# Single swaps in a minibinder against an archaeal DUF3303 protein

The target is a DUF3303 domain-containing protein from Archaea.

Target sequence: MLFVLWYKFEPEHTHQVLELWKHFQFPSDVKVHNRYLLIGRHMSVAVFEAPDERSILKITAPFSSYGVAHVAPAMSLEEAIKTTW

Starting binder: SEEEERDVEQMEGVLRDAARKHPNDPRPVAALVQGFARIFEEDGEVRAGREVVLRAFDIAETYPPEARKELKEVLTLLLAKMNRLVAEQEARQ

Co-folded model of the target and the binder:
Amino acid sequence: MLFVLWYKFEPEHTHQVLELWKHFQFPSDVKVHNRYLLIGRHMSVAVFEAPDERSILKITAPFSSYGVAHVAPAMSLEEAIKTTW
Amino acid sequence: SEEEERDVEQMEGVLRDAARKHPNDPRPVAALVQGFARIFEEDGEVRAGREVVLRAFDIAETYPPEARKELKEVLTLLLAKMNRLVAEQEARQ
């Protein structure tokens, strides 16, 4: 299933967040499509495929000390029709 | 604001990069637009969120016809939501 993640961190934690990103490895069962750091917003964004919530937790947990991670399923067209309204 | 405009330009750049990396699969761009729209909505910057969706329509033109159609269908739904949010925000002012 395809997911979008956005992670907001406090500006004072920027160095620690960058160090985590530098050494972070996505779980082997996750296919990363894109990942970006939006420095001006103190935020990172990623798009990935993951099999379940356990793999998602492995992504979000290391960063929990410095900010808040949000994950949502990325809508397919079929899901957008069913759920947007 | 100048800050909102820089954010929109940065997010557009991210969308164009994702489109280049996945030229036949519209799903990563669709996911990123949805995420960016949610970020702007949470920050109360619904006009900026709408602008990102509008720029994504231009990005959709870079895709082959089937992928372009699929992306535009998602963007049309998102734009309808953003237009409603902008109207609601204007009504409160």

Every structure and outcome here is computed, so each verdict reflects a prediction rather than a measurement.

## 1. Isoleucine in place of Lys81

Think of this swap in binder helix 4 as neutral for predicted binding. Lysine and isoleucine both rest against target Trp85. Binder Ala37 and Arg38 also reach that ring and binder Leu78 meets target Met75, while binder Glu73 leaves target Leu77. The changes appear to balance, and the starting design remains the baseline.

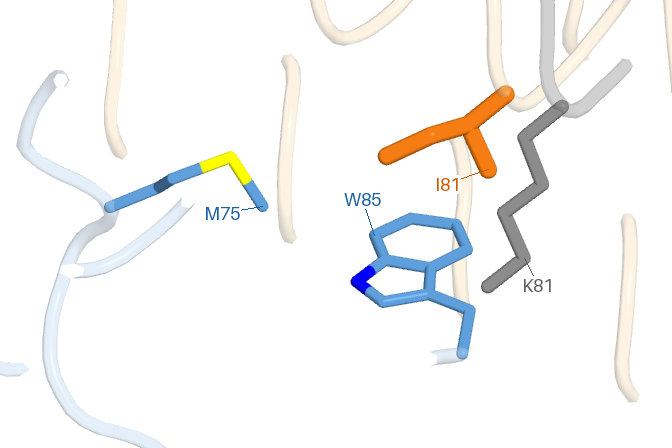
Isoleucine (orange) in place of binder Lys81 (gray), with target Met75 and Trp85 in blue. These views use one predicted model apiece and draw its polar contacts as dashes; the text follows the consensus of the predictions, so the two can differ.

## 2. Tryptophan in place of Leu32

Swapping in tryptophan here is predicted to leave a much weaker binder. Leu32, in binder helix 2, sits against the target's strand residues Val45 and Val47. The variant cannot be placed reliably on the target, so its contacts are unknown, but the double ring is probably too bulky for this spot. Leucine stays.

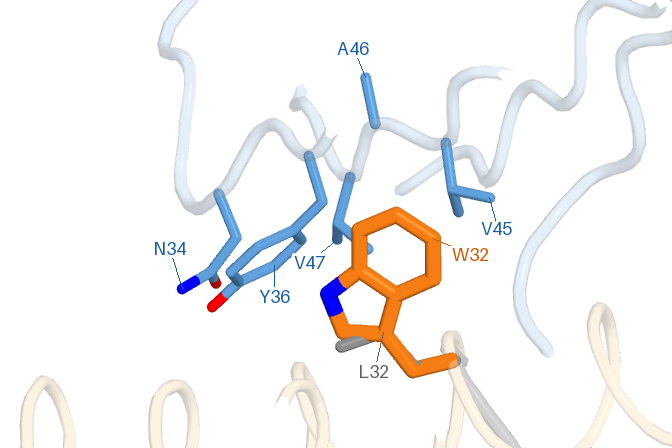
Tryptophan in place of binder Leu32, overlaid on the earlier pose beside target Asn34, Tyr36, Val45 and Val47.

## 3. Arginine in place of Asp7

Taken on its own, this helix 1 swap appears to strongly disfavor modelled binding. Binder Asp7 lies against target Arg41 and forms a salt bridge with it. No dependable bound arrangement emerges for the variant, plausibly because an attractive pair becomes two positive charges. Aspartate stays.

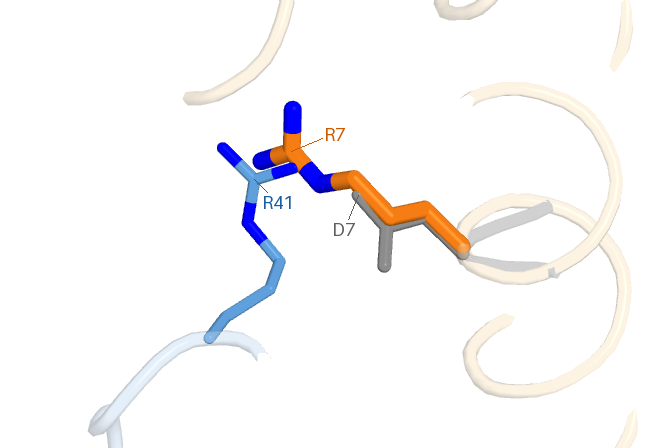
Arginine in place of binder Asp7, overlaid on the earlier pose beside target Arg41.

## 4. Leucine in place of Phe40

Against the baseline, this helix 2 swap likely wins on predicted binding. Both side chains only graze target Arg41, so the contacts do not explain the gain. Leucine may fit better among the binder's own helices. It joins the baseline.

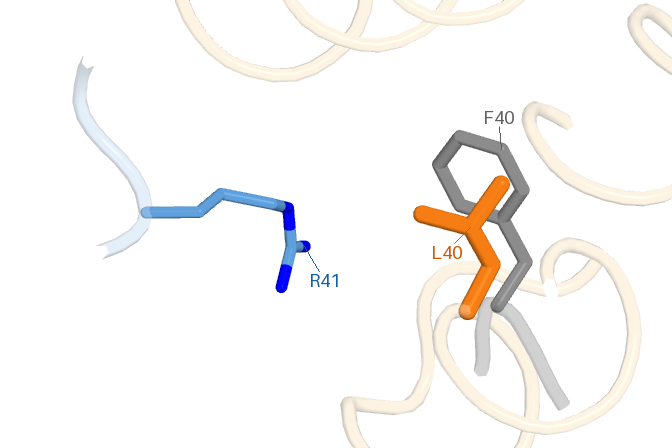
Leucine in place of binder Phe40, with target Arg41.

## 5. Leucine in place of Ala18

There is reason to expect that this helix 1 swap makes binding weaker. Leucine keeps alanine's backbone hydrogen bond to target Tyr36 and also leans on that residue. Binder Met11 gains target Leu38, and binder Lys21 gains target Asn34.

However, binder His22 loses its hydrogen bond to target Asn34, and binder Ala31 parts from target Val47. The extra bulk may displace interactions worth more than those it adds. Alanine stays.

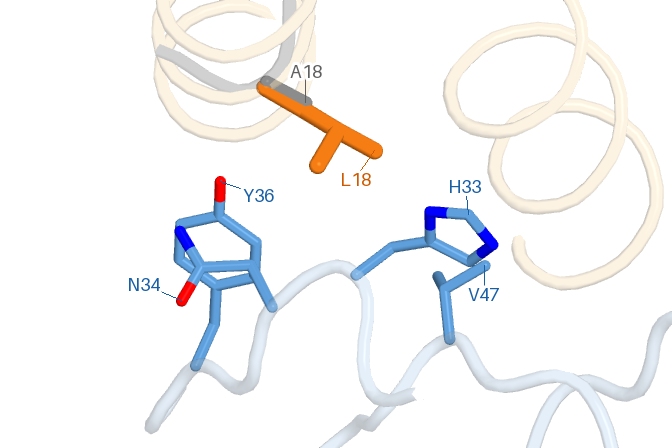
Leucine in place of binder Ala18, with target His33, Asn34, Tyr36 and Val47.

## 6. Tyrosine in place of Gln34

Think of this helix 2 swap as a large upgrade to predicted binding. Glutamine touches target Ala74 and hydrogen-bonds to the backbone of target Met75. Tyrosine instead settles among target Trp6, Leu77, Ala80, Ile81 and Trp85, a nonpolar patch where a strand meets a helix. Covering it with an aromatic ring probably more than repays the lost hydrogen bond.

Elsewhere, binder Ala31, Phe36 and Arg38 gain target Val4, Met43 and Trp85, respectively. Binder Arg27 loses a salt bridge to target Glu49, and binder Asp7 and Pro28 lose close packing with target Arg41 and His33. This variant becomes the baseline.

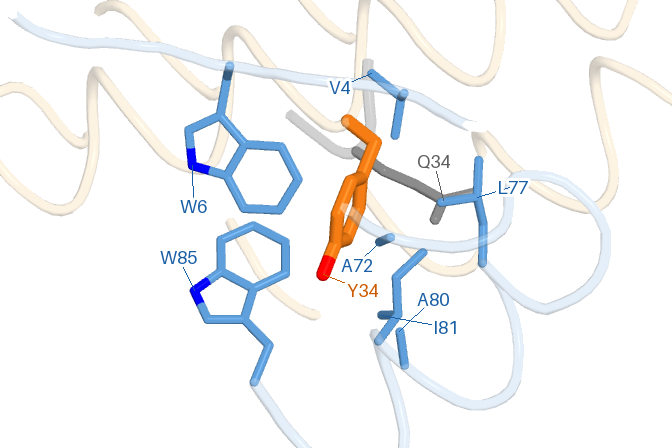
Tyrosine in place of binder Gln34, with target residues including Trp6, Leu77, Ala80, Ile81 and Trp85.

## 7. Alanine in place of Glu73

Swapping in alanine at this helix 4 position is expected to leave a weaker binder. Neither residue holds a lasting contact with the target, and binder Asp7 and Ala31 actually gain packing against target Arg41 and Val47. The contacts leave the decline unexplained. Glutamate stays.

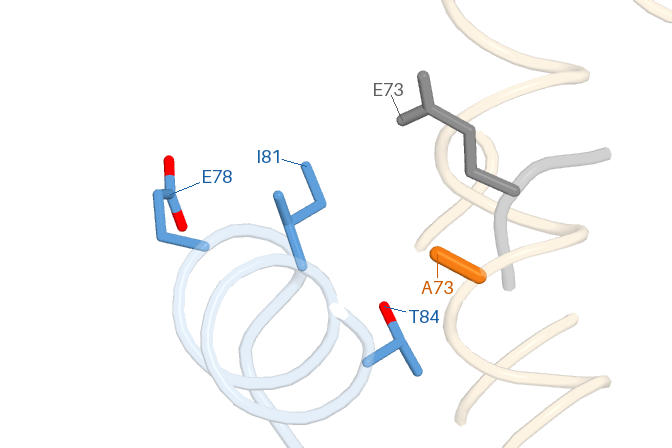
Alanine in place of binder Glu73, with target Glu78, Ile81 and Thr84.

## 8. Tryptophan in place of Gln10

Taken on its own, this helix 1 swap appears to heavily disfavor computed binding. Glutamine lies against target Leu38, whereas tryptophan meets target Arg41 and Met43. Binder Ala18 loses its backbone hydrogen bond to target Tyr36, binder His22 loses its bond to the backbone of target His33, and binder Phe36 leaves target Met43. These scattered losses suggest that the large ring levers the binder out of position. Glutamine stays.

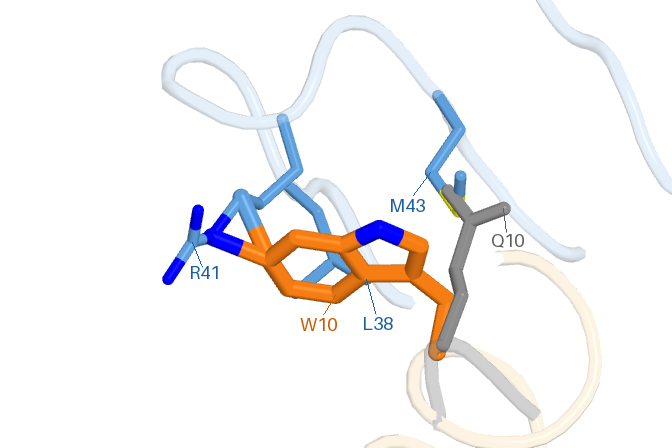
Tryptophan in place of binder Gln10, with the old binder overlaid on the new pose near target Leu38, Arg41 and Met43.

## 9. Methionine in place of Pro28

Against the baseline, this helix 2 swap likely loses on predicted binding, by a wide margin. Proline only brushes target Asn34 and Val47, while methionine reaches target Leu2, His33 and Val47. Binder Asp7 and Ala31 also gain contact with target Arg41 and Val47.

Yet binder His22 loses both its packing and its hydrogen bond with target His33, and the bond from binder Ala18 to target Tyr36 goes again. Methionine may crowd this polar edge, and proline's rigidity may help shape the start of the helix. Proline stays.

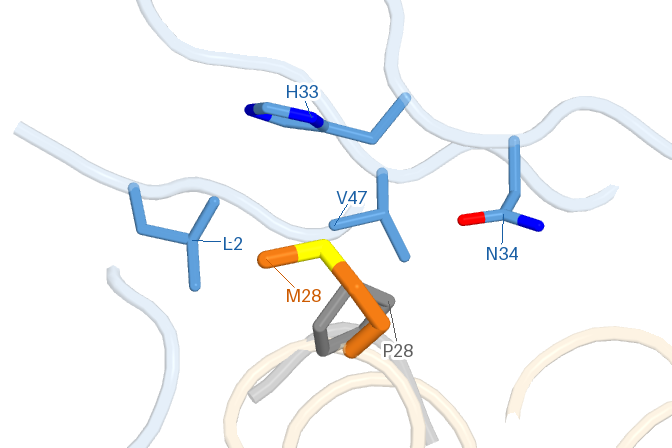
Methionine in place of binder Pro28, with target Leu2, His33, Asn34 and Val47.

## 10. Alanine in place of Gly35

There is reason to expect that this helix 2 swap makes binding stronger. Glycine scarcely reaches target Trp6, while alanine's methyl group rests on it. Binder Asp7 and Met11 gain packing with target Arg41 and Met43, though binder Leu32 leaves target Tyr36. The methyl probably fills a small gap, and alanine generally stabilizes a helix better than glycine does. It joins Leu40 and Tyr34 in the baseline.

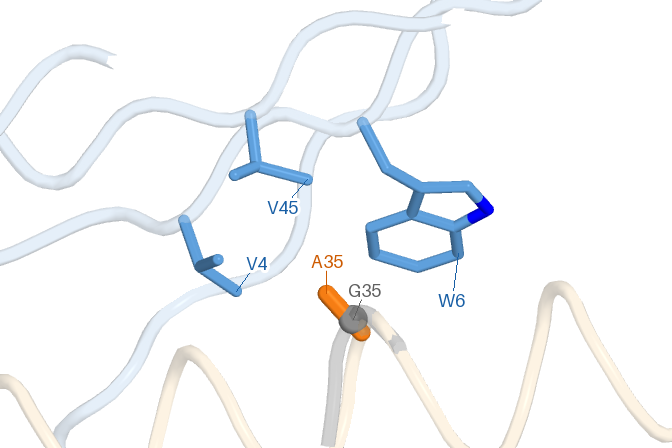
Alanine in place of binder Gly35, with target Val4, Trp6 and Val45.

## 11. Proline in place of Arg38

Think of this helix 2 swap as a large downgrade to predicted binding. Arginine lies against target Trp6 and Trp85, and proline has no persistent partner on the target. Binder Tyr34 loses target Trp6 and Leu77, and binder Met11 loses target Met43. A new salt bridge from binder Glu42 to target Lys8 does not compensate. Lacking a backbone amide hydrogen, proline probably distorts the helix as well. Arginine stays.

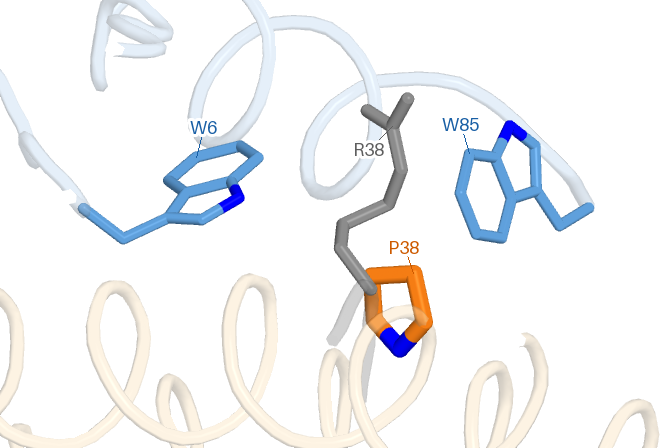
Proline in place of binder Arg38, with target Trp6 and Trp85.

## 12. Tyrosine in place of Leu85

Swapping in tyrosine at this helix 4 position is predicted to leave about as good a binder. Like leucine, it touches target Trp85, and it adds a hydrogen bond to that residue's backbone. Binder Lys81 gains packing and a backbone hydrogen bond with target Ile81, while binder Asp7 loses packing with target Arg41. The new bonds may do little more than replace bonds to water. Leucine stays.

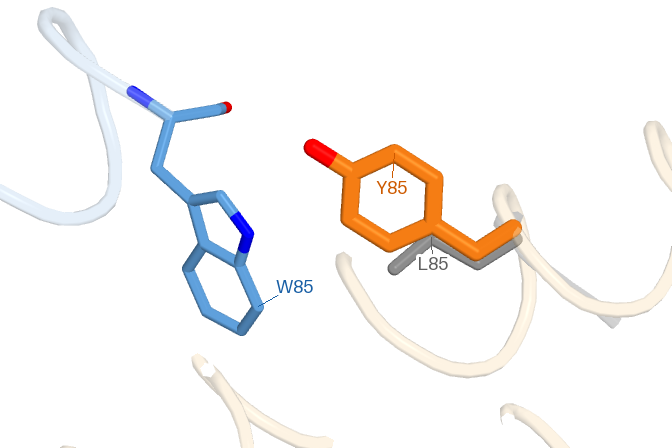
Tyrosine in place of binder Leu85, with target Trp85.

## 13. Threonine in place of Ala37

Taken on its own, this helix 2 swap appears to disfavor modelled binding. Alanine sits against target Trp85, but threonine makes no consistent target contact. Binder Tyr34 and Glu41 also lose that tryptophan, and binder Glu45 loses its salt bridge to target Arg41. A branched, polar side chain may keep the ring from settling against the helix. Alanine stays.

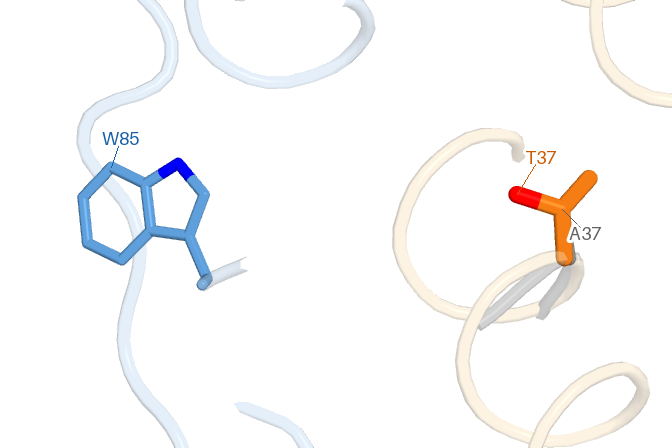
Threonine in place of binder Ala37, with target Trp85.

## 14. Tryptophan in place of Lys81

Against the baseline, this helix 4 swap likely loses on predicted binding. Lysine lies along target Trp85 and hydrogen-bonds to its backbone. Tryptophan touches target Thr84 and Trp85 without that bond.

Target Trp85 gains binder Ala80 and Arg84 but loses binder Tyr34, Ala37 and Arg38, as though drawn from helix 2 toward helix 4. Isoleucine, also nonpolar, is neutral in the starting design, so bulk seems a likelier cause than lost charge. Lysine stays.

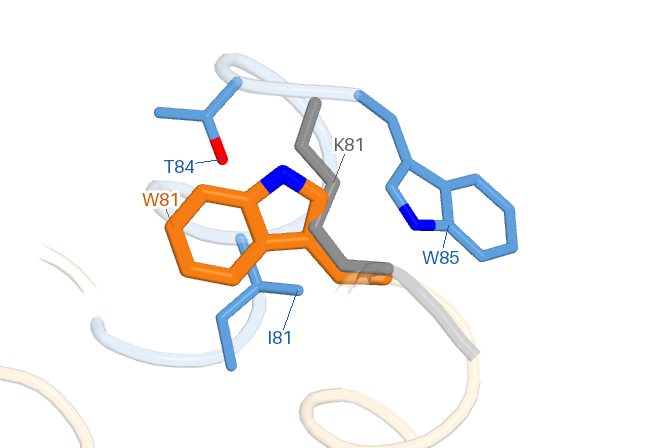
Tryptophan in place of binder Lys81, with target Ile81, Thr84 and Trp85.

## 15. Glutamine in place of Arg38

There is reason to expect that this helix 2 swap makes binding weaker. Glutamine keeps arginine's contact with target Trp6 but misses target Trp85, as do binder Tyr34 and Ala37. Binder Met11 also leaves target Met43. Arginine's length probably lets it span both rings. Glutamine suits a helix, which may be why it costs less than proline. Arginine stays.

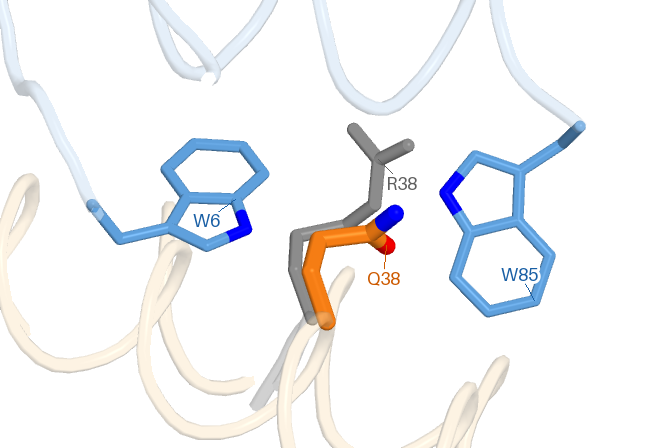
Glutamine in place of binder Arg38, with target Trp6 and Trp85.

## 16. Serine in place of Glu42

Think of this helix 2 swap as neutral for predicted binding. Glutamate only skims target Lys8, and serine hydrogen-bonds to it. The new bond may simply offset the loss of a loose attraction between opposite charges. The baseline is unchanged.

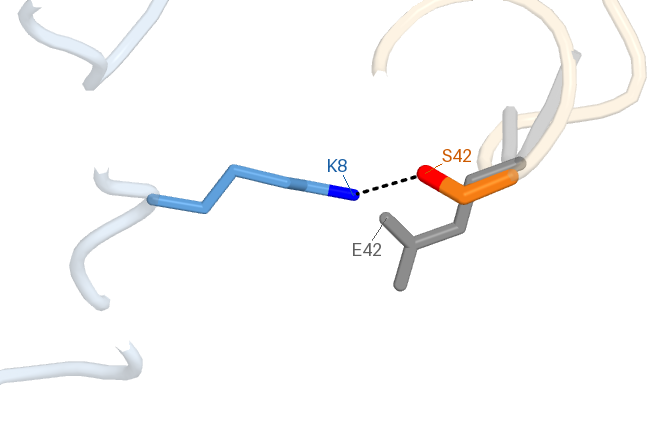
Serine in place of binder Glu42, with target Lys8.

## The final design

The best design overall carries tyrosine in place of Gln34, alanine in place of Gly35 and leucine in place of Phe40. Its predicted binding is far better than the starting design's, and its interface is modelled with confidence.

Final binder: SEEEERDVEQMEGVLRDAARKHPNDPRPVAALVYAFARILEEDGEVRAGREVVLRAFDIAETYPPEARKELKEVLTLLLAKMNRLVAEQEARQ

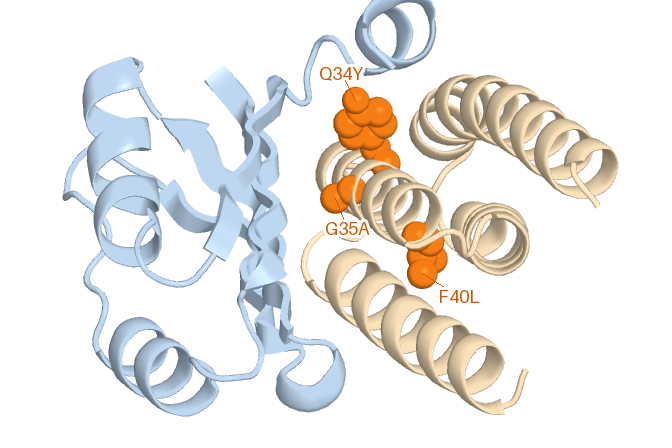
The whole final complex, with the target pale blue, the binder pale orange and the side chains that differ from the start as orange spheres.

## What this target wants from a binder

The predictions favor an intact helix 2 fitted closely to the target's nonpolar surface. Around target Trp6 and Trp85, that means an aromatic ring at binder position 34, alanines at 35 and 37, and a long arginine at 38. Binder Leu32, Phe36 and Ile39 supply hydrophobic cover for the strands, while binder Leu77, Leu78, Lys81, Met82 and Leu85 meet the target's final helix and tail. Leucine is preferred to phenylalanine at binder position 40, for reasons the contacts do not show.

Around this core, the predictions favor acidic side chains at binder positions 7, 43 and 45 facing target Arg41, with 43 also pairing with target Lys8. They also favor keeping the hydrogen bonds from binder Asp17, Ala18 and His22 to the strand bearing target His33, Asn34 and Tyr36.

They disfavor extra bulk at binder positions 10, 18, 28, 32, 37 and 81, a positive charge at 7, proline or a shorter side chain at 38, and alanine at 73. In these models a larger side chain helps where there seems to be room for it, and tends to hurt when its new contacts cost the polar edge its hydrogen bonds or pull target Trp85 away from helix 2.